A minibinder against a bacterial DUF1203 domain-containing protein

Target, a DUF1203 domain-containing protein or one domain of it: MTYQISGLKADAFTHLYGQNERYLKQHGVMRLKVENAPGYPDRISLRDIPAGETALLINHLYQPARTPYYGSHAIYLWEHCTQQGIYINALPPVMTHRLLSLRGFDVQDLLIQADVCEGKAADEMITHFFSHPTVRYIQVHNARQGCYSCRVDRCE

Starting binder, 63 residues: MISRADLEEALEIPARNKVEISDGSRVPVPVRIDYPDGRYRYIRIVIERRDGRRFVYSYAEED

Structure prediction before any mutation:
């Protein structure tokens, strides 16, 4: 087994669940109803949110390290999702049908490798990134919108 | 056939990567197992955490 792909921990977002629109607006959060699937990738479970379900749109600090790569982006969350997606040597559903930007970071949280691939080719690209021992983890973004998707770690 | 060693490795990987499974929960984890001859198998492991310990609750091959 070569890598693990993980979603965000729900704990960081459960304070937003079930809140009224005034509360959400005060937190800079938008709620919307998902009209079509796929189209709204959840960053907790790493599944596309089903049509008819509710999504939250939030600004998430995906790279909190104090480097020039400090960064945040708008992401979708499946409202009320509590189960973090975990995929071992396997691609989550949100990745396989999207164009991806892979960003490889070292132990100092500096970007040392980057490339773009179709989601279907992500397994080979992840393996290629981790063939360089200085790449400690990968952050995956959706290439078109630029939004953060998920984190890839080496299996030890 | 899926080896016990593969199941035990898949059970431990999330903890090694600091992905915690909530106590009292059952979490499906898709896993791909690669073989030296280039073949592979997809399995779905359900990890249960109970009383501070992790178990393989069930698993099945996916096609």
């Amino acid at each position: 087994m070569t890598y693990q792909i993980s979603g965000l921990k729900a704990d960081a977002f459960t304070h937003l669940y079930g809140q009224n629109e005034r509360y959400l607006k005060q937190h800079g959060v938008m709620r919307l109803k998902v009209e079509n699937a796929p189209g709204y990738p959840d960053r907790i479970s790493l599944r596309d949110i089903p049509a008819g379900e509710t999504a939250l749109l939030i600004n998430h600090l995906y790279q909190p390290a104090r480097t020039p790569y400090y960064g945040s982006h708008a992401i979708y969350l499946w409202e009320h999702c509590t189960q973090q997606g975990i995929y071992i040597n396997a691609l989550p559903p949100v990745m396989t049908h999207r164009l991806l930007s892979l960003r490889g970071f070292d132990v100092q949280d500096l970007l040392i490798q980057a490339d773009v691939c179709e989601g279907k080719a992500a397994d080979e690209m992840i393996t290629h990134f981790f063939s360089h021992p200085t790449v400690r983890y990968i952050q995956v973004h959706n290439a078109r919108q630029g939004c953060y998707s998920c984190r890839v770690d080496r299996c030890e | 056939m899926i080896s016990r060693a593969d199941l035990e490795e898949a059970l431990e990987i999330p903890a090694r990567n600091k992905v915690e499974i909530s106590d009292g929960s059952r979490v499906p984890v898709p896993v791909r197992i690669d073989y030296p001859d280039g073949r592979y198998r997809y399995i779905r492991i359900v990890i249960e955490r109970r009383d501070g310990r992790r178990f393989v609750y069930s698993y099945a091959e996916e096609d």

The site centres on a target strand running from Gln84 to Ile88, flanked by loop residues Gln83 and Asn89. The binder's first strand lies along it, hydrogen-bonded to the backbone of target Ile88, while its first helix rests against target Met1, Gln4, Ile86, Ile88 and Cys155. All complexes here are models, and all binding outcomes are computed from them rather than measured. Each variant is built on and compared with the template, the best design up to that point.

1. The substitution p.Pro30Val replaces a first-strand proline that lies against target Tyr87 and forms a backbone hydrogen bond with target Ile88. The predicted effect is positive, and the variant becomes the template. Val30 keeps both contacts and adds a backbone bond to target Ile86, probably because valine has the amide hydrogen that proline lacks. The binder also shifts: its helix leaves target Met1, and its Asn17 settles against target Ile88 and Cys155.

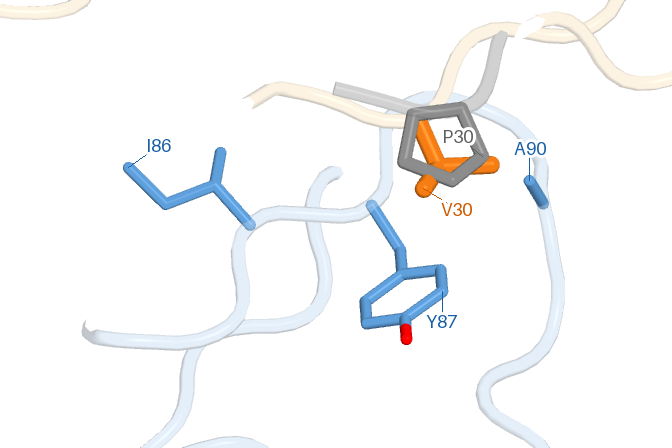
The site of p.Pro30Val, with the old side chain in gray, the new one in orange, and target Ile86, Tyr87 and Ala90 in blue. The close-ups each come from a single predicted structure, whose polar contacts are dashed; a bond that most other predictions lack is treated as absent in the text.

2. In p.Arg26Glu, the charge is reversed at a first-strand position that only grazes target Gln83. The variant is predicted to bind much more weakly. No reliable binding arrangement emerges, and the arginine's marginal contact does not explain so large a loss.

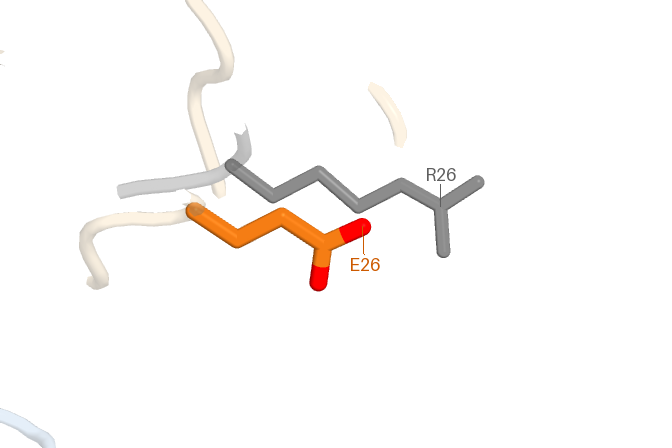
A close view of p.Arg26Glu, with no target residue near enough to draw.

3. Binder Ser25, a first-strand residue with no persistent target contact, gains length and a positive charge in p.Ser25Arg. Predicted binding is essentially unchanged, and the template is kept. The arginine finds no lasting partner either, which may be why this template tolerates it.

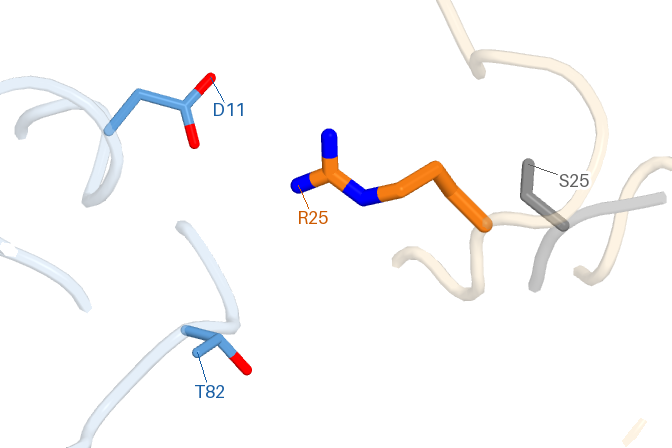
The substitution p.Ser25Arg, shown with target Asp11 and Thr82.

4. The variant p.Val30Leu/p.Arg32Tyr alters two first-strand residues. Val30 pairs with the backbone of target Ile86 and Ile88 and touches Tyr87; binder Arg32 bonds to the backbone of target Ile88, rests on Asn89 and forms a salt bridge with Asp123. The predicted effect is strongly negative, with no well-defined complex. Leucine favors strands less than valine does, and tyrosine cannot keep the salt bridge, so either could be responsible.

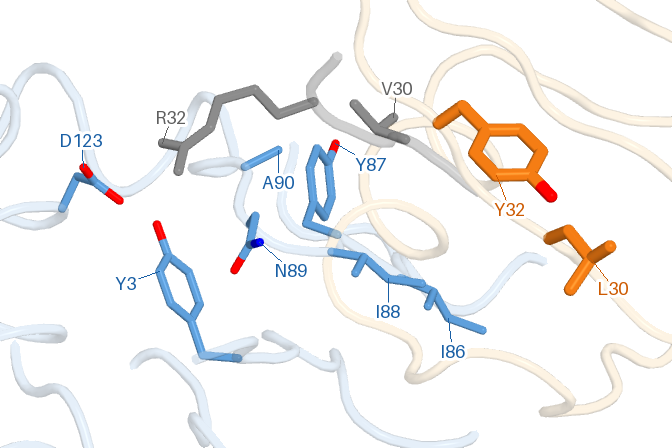
The variant p.Val30Leu/p.Arg32Tyr laid onto the template's pose, with target residues including Ile86, Tyr87, Ile88, Asn89 and Asp123.

5. With p.Asn17Ser, the helix residue lying against target Ile88 and Cys155 is shortened. Much weaker binding is predicted, and the binder cannot be placed with confidence. Serine may be too short to cover this largely nonpolar patch.

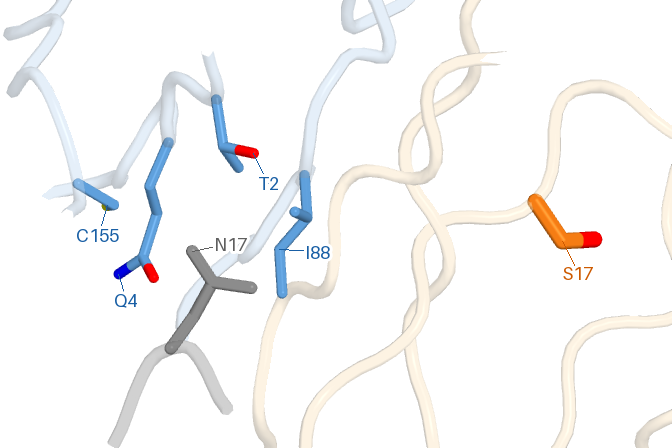
The variant p.Asn17Ser superimposed on the template's pose, beside target Thr2, Gln4, Ile88 and Cys155.

6. The pair p.Ile13Val/p.Val30Tyr trims a helix residue touching target Ile88 and enlarges the backbone-paired valine beside target Tyr87. The predicted effect is large and negative. The model yields no dependable contacts; reduced cover of target Ile88 and crowding by the new ring are both plausible causes, which this variant cannot separate.

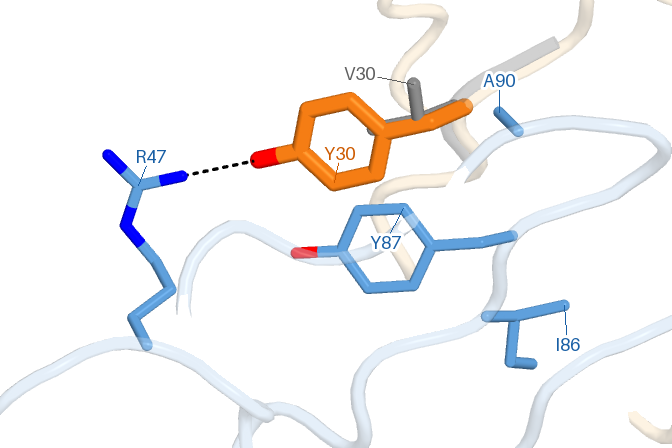
The p.Val30Tyr substitution, with target Arg47, Ile86, Tyr87 and Ala90.

7. The substitution p.Pro28Ala removes a first-strand proline that rests on target Gln83. This variant is predicted to bind far more weakly, and its placement is uncertain. Alanine offers a backbone amide hydrogen but is also more flexible, and in this template the loss of rigidity may dominate.

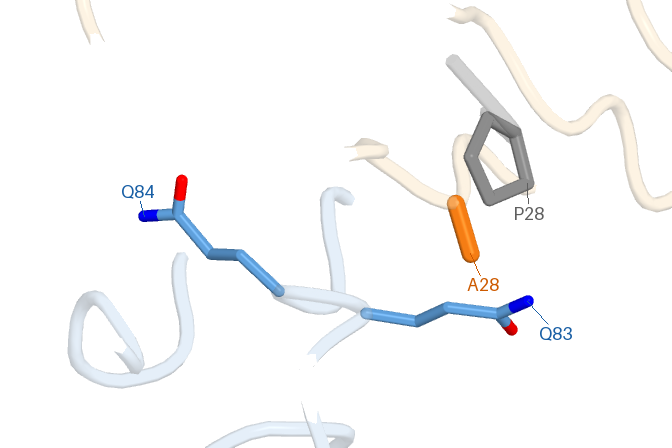
A close view of p.Pro28Ala with target Gln83 and Gln84.

8. In p.Ser22Pro/p.Pro28Ala, the same change beside target Gln83 is joined by one at binder Ser22, a loop residue with no regular target contact. The variant is predicted to bind more tightly and becomes the template. Ala28 still touches target Gln83 and now pairs with the backbone of Gln84 and Ile86. Binder Glu20 gains a salt bridge to target Lys9, and binder Val27 and Val46 reach target Ile86 and Gln83, respectively, although binder Arg32 loses its backbone bond and salt bridge. Pro22 does not engage the target, yet it reverses the outcome of Ala28 alone, perhaps by stiffening the loop so that the strand can extend its pairing.

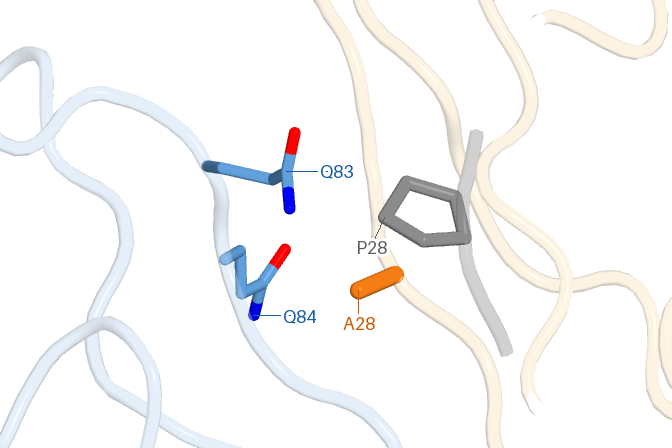
The p.Pro28Ala substitution of the double variant, with target Gln83 and Gln84.

9. Binder Arg41, in the second strand and without a stable target partner, becomes nonpolar in p.Arg41Leu. The predicted effect is strongly negative, leaving no trustworthy pose. Interface contacts offer no explanation, though the arginine may support the binder's own fold.

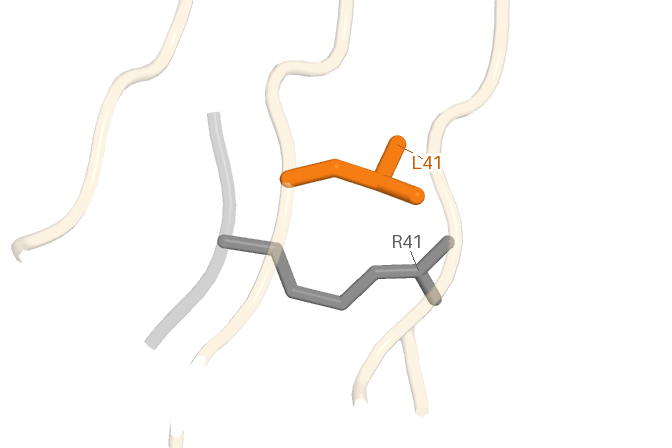
The variant p.Arg41Leu laid onto the template's pose, with no target residue within drawing range.

10. The variant p.Val30Trp/p.Tyr42Ile changes the paired valine next to target Tyr87 and a second-strand tyrosine that leans on target Ala90. Binding is predicted to be much weaker, and no convincing complex forms. Tryptophan may be too bulky, or isoleucine may fail to replace the tyrosine ring; neither is tested alone.

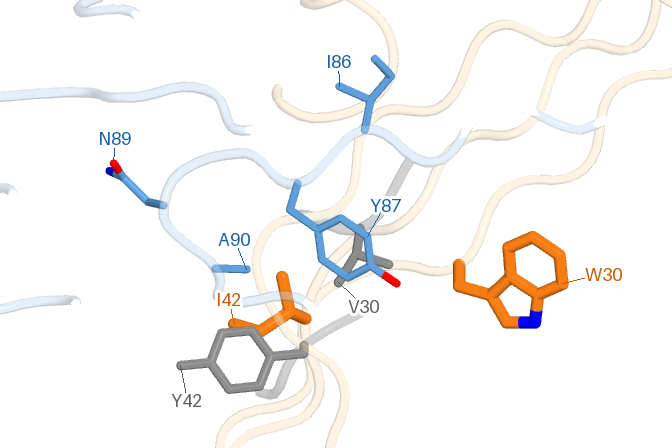
An overlay of p.Val30Trp/p.Tyr42Ile on the template's pose, with target Ile86, Tyr87, Asn89 and Ala90.

11. The substitution p.Ser25Arg is now made in the template carrying Pro22 and Ala28, where the serine still has no lasting target contact. Here the predicted effect is large and negative, and the binding mode is unresolved. Contacts do not account for the difference from variant 3. Possibly the nearby changes leave this stretch of the binder less able to accommodate arginine.

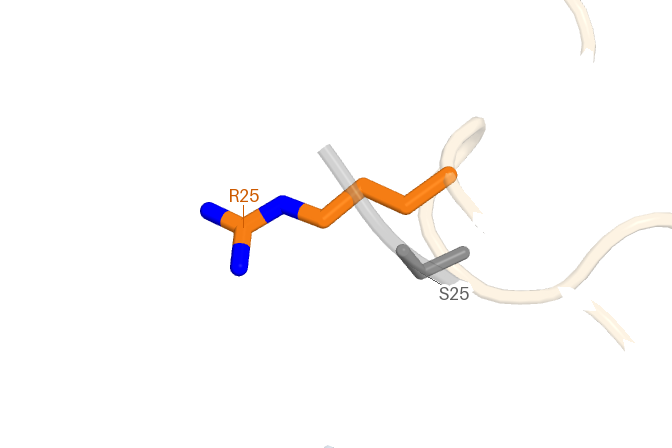
The site of p.Ser25Arg, with no target residue close enough to show.

12. In p.Val19Pro, proline replaces a loop valine that touches target Ile86. The predicted effect is about neutral, so the substitution is not carried forward. Pro19 preserves the contact, suggesting that either compact nonpolar residue serves. Binder Arg32 regains its salt bridge to target Asp123, and binder Arg32 and Tyr42 bond to the target backbone at Asn89 and Leu91, respectively, while binder Val31 loses touch with target Ile88.

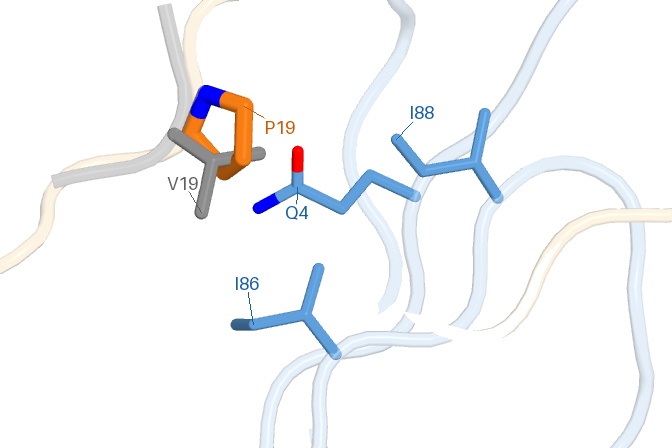
The substitution p.Val19Pro, with target Gln4, Ile86 and Ile88.

13. Binder Arg44, a second-strand residue close to the like-charged target Arg47, turns acidic in p.Arg44Glu. The variant is predicted to bind far more weakly and has no reliable pose. Simple charge pairing would suggest the opposite, so the arginine may have a role that its target contacts do not reveal.

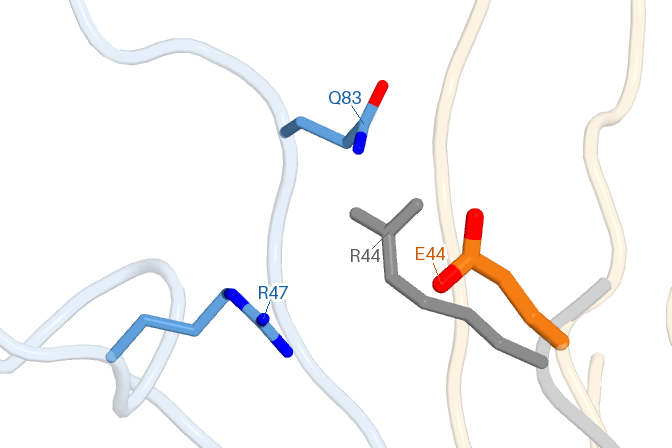
The variant p.Arg44Glu placed on the template's pose, with target Arg47 and Gln83.

14. The substitution p.Val27His puts a polar ring where a first-strand valine lies against target Gln84 and Ile86. A strongly negative effect is predicted. His27 exchanges that packing for a hydrogen bond to the backbone of target Gln84, while binder Ala28 loses its strand pairing and binder Glu20 its salt bridge. Binder Arg32 and Tyr42 gain the same contacts as in variant 12, apparently too little to compensate. The valine's packing probably holds this end of the strand in place.

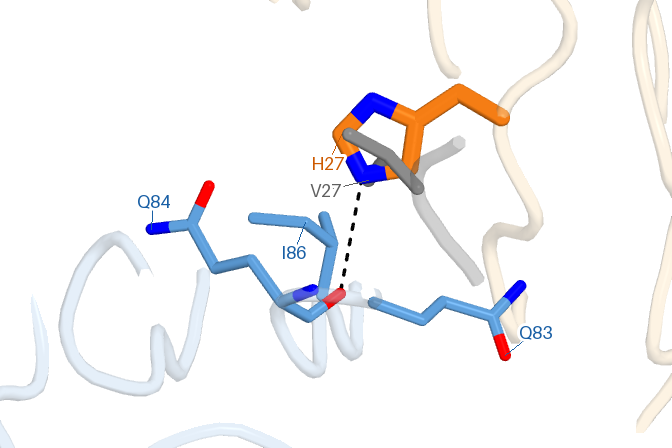
A close view of p.Val27His with target Gln83, Gln84 and Ile86.

15. The pair p.Val19Pro/p.Ser25Arg changes the loop valine on target Ile86 and the serine that lacks a regular partner. Predicted binding is much weaker, with no settled arrangement of the chains. Arg25 is the likelier cause, since on this template it is unfavorable alone whereas Pro19 is neutral.

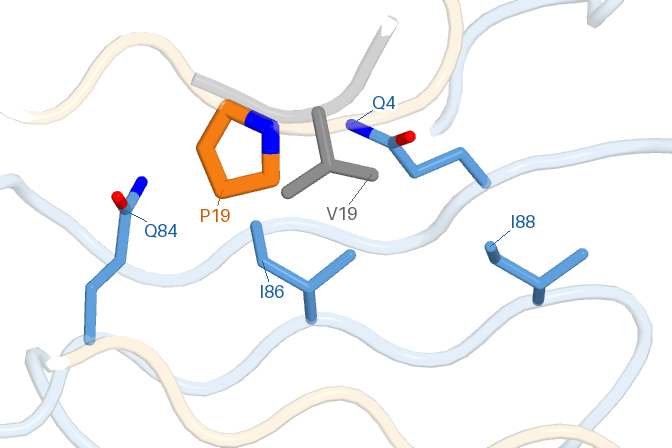
The p.Val19Pro substitution of the double variant, with target Gln4, Gln84, Ile86 and Ile88.

16. In p.Ser25Arg/p.Val27Ala, the same serine change accompanies shortening of the valine that contacts target Gln84 and Ile86. The predicted effect is strongly negative, and the complex is poorly defined. Alanine may give up useful packing, but Arg25 alone suffices for such a loss, so the cost of Ala27 is unknown.

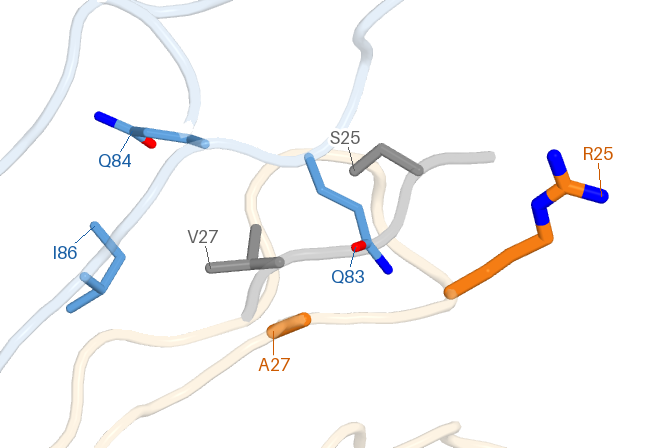
The variant p.Ser25Arg/p.Val27Ala, with target Gln83, Gln84 and Ile86.

17. The variant p.Arg26Ser/p.Arg44Ile removes two arginines, the first brushing target Thr82, Gln83 and Gln84, the second near target Arg47. It is predicted to bind much more weakly. Ser26 pairs with the backbone of target Thr82 and Gln84 and hydrogen-bonds to Gln83, while binder Ile44 has no steady partner. Binder Pro22 meets target Asp11, but binder Asn17 moves from target Ile88 and Cys155 to Gln4, and binder Val19 leaves target Ile86. The new polar bonds seem not to repay the lost nonpolar packing, although neither substitution can be singled out.

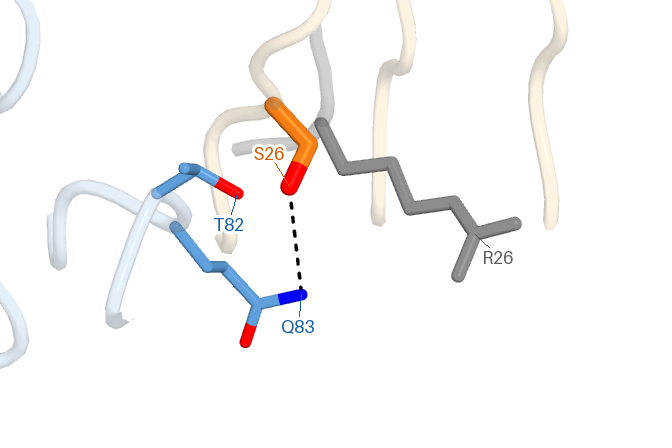
The p.Arg26Ser substitution, with target Thr82 and Gln83.

18. With p.Ala15Arg, a long charged side chain replaces a helix alanine that makes no consistent target contact. The predicted effect is large and negative, and no credible pose results. The contacts do not explain this; arginine might disturb the helix's packing within the binder.

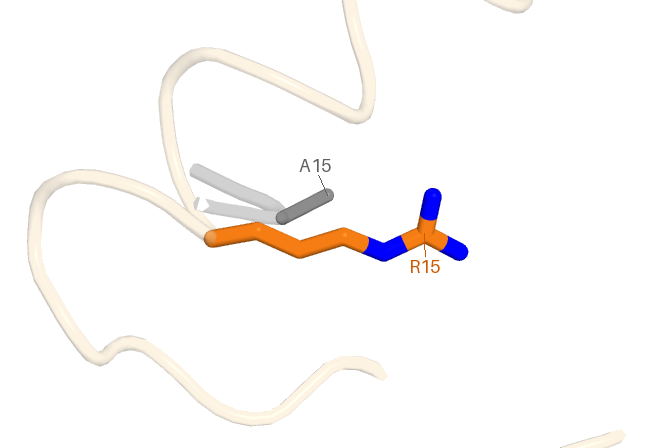
The variant p.Ala15Arg overlaid on the template's pose, with no target residue near enough to include.

The best design is variant 8, which carries p.Ser22Pro/p.Pro28Ala/p.Pro30Val and is predicted to bind far more tightly than the starting binder.

Its sequence: MISRADLEEALEIPARNKVEIPDGSRVAVVVRIDYPDGRYRYIRIVIERRDGRRFVYSYAEED

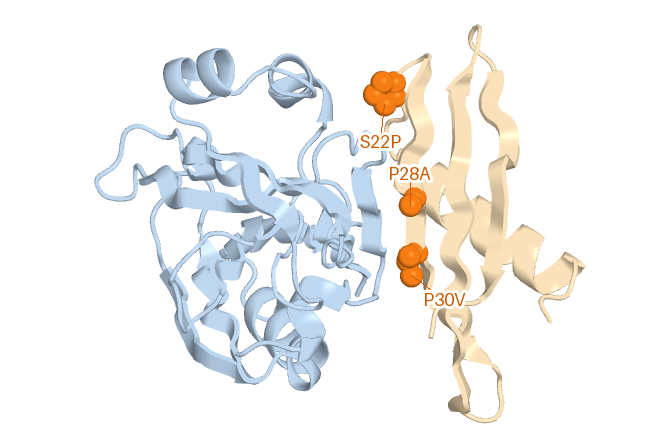
The whole final complex, with the target in pale blue, the binder in pale orange, and side chains that differ from the start as orange spheres.

Against this target, the predictions favor a binder strand that pairs backbone to backbone with target Gln84, Ile86 and Ile88. Binder positions 28 and 30 carry that pairing and do best with compact residues that have an amide hydrogen: valine at 30 and alanine at 28, the latter helping only alongside Pro22. Larger residues at 30 appear unfavorable, though each is tested only with a second substitution.

The models also favor close cover of target Ile86 and Ile88, supplied by the binder's aliphatic Ile13, Val27, Val29 and Val31, by valine or proline at 19, and by asparagine rather than serine at 17. At the rim, acidic binder Glu20 and Glu62 meet target Lys9 and Arg47. The predictions argue against trading nonpolar packing for extra hydrogen bonds, introducing arginine at binder positions 15 or 25, and making the tested replacements of binder Arg26, Arg41 and Arg44, even though these positions have little or no favorable contact with the target.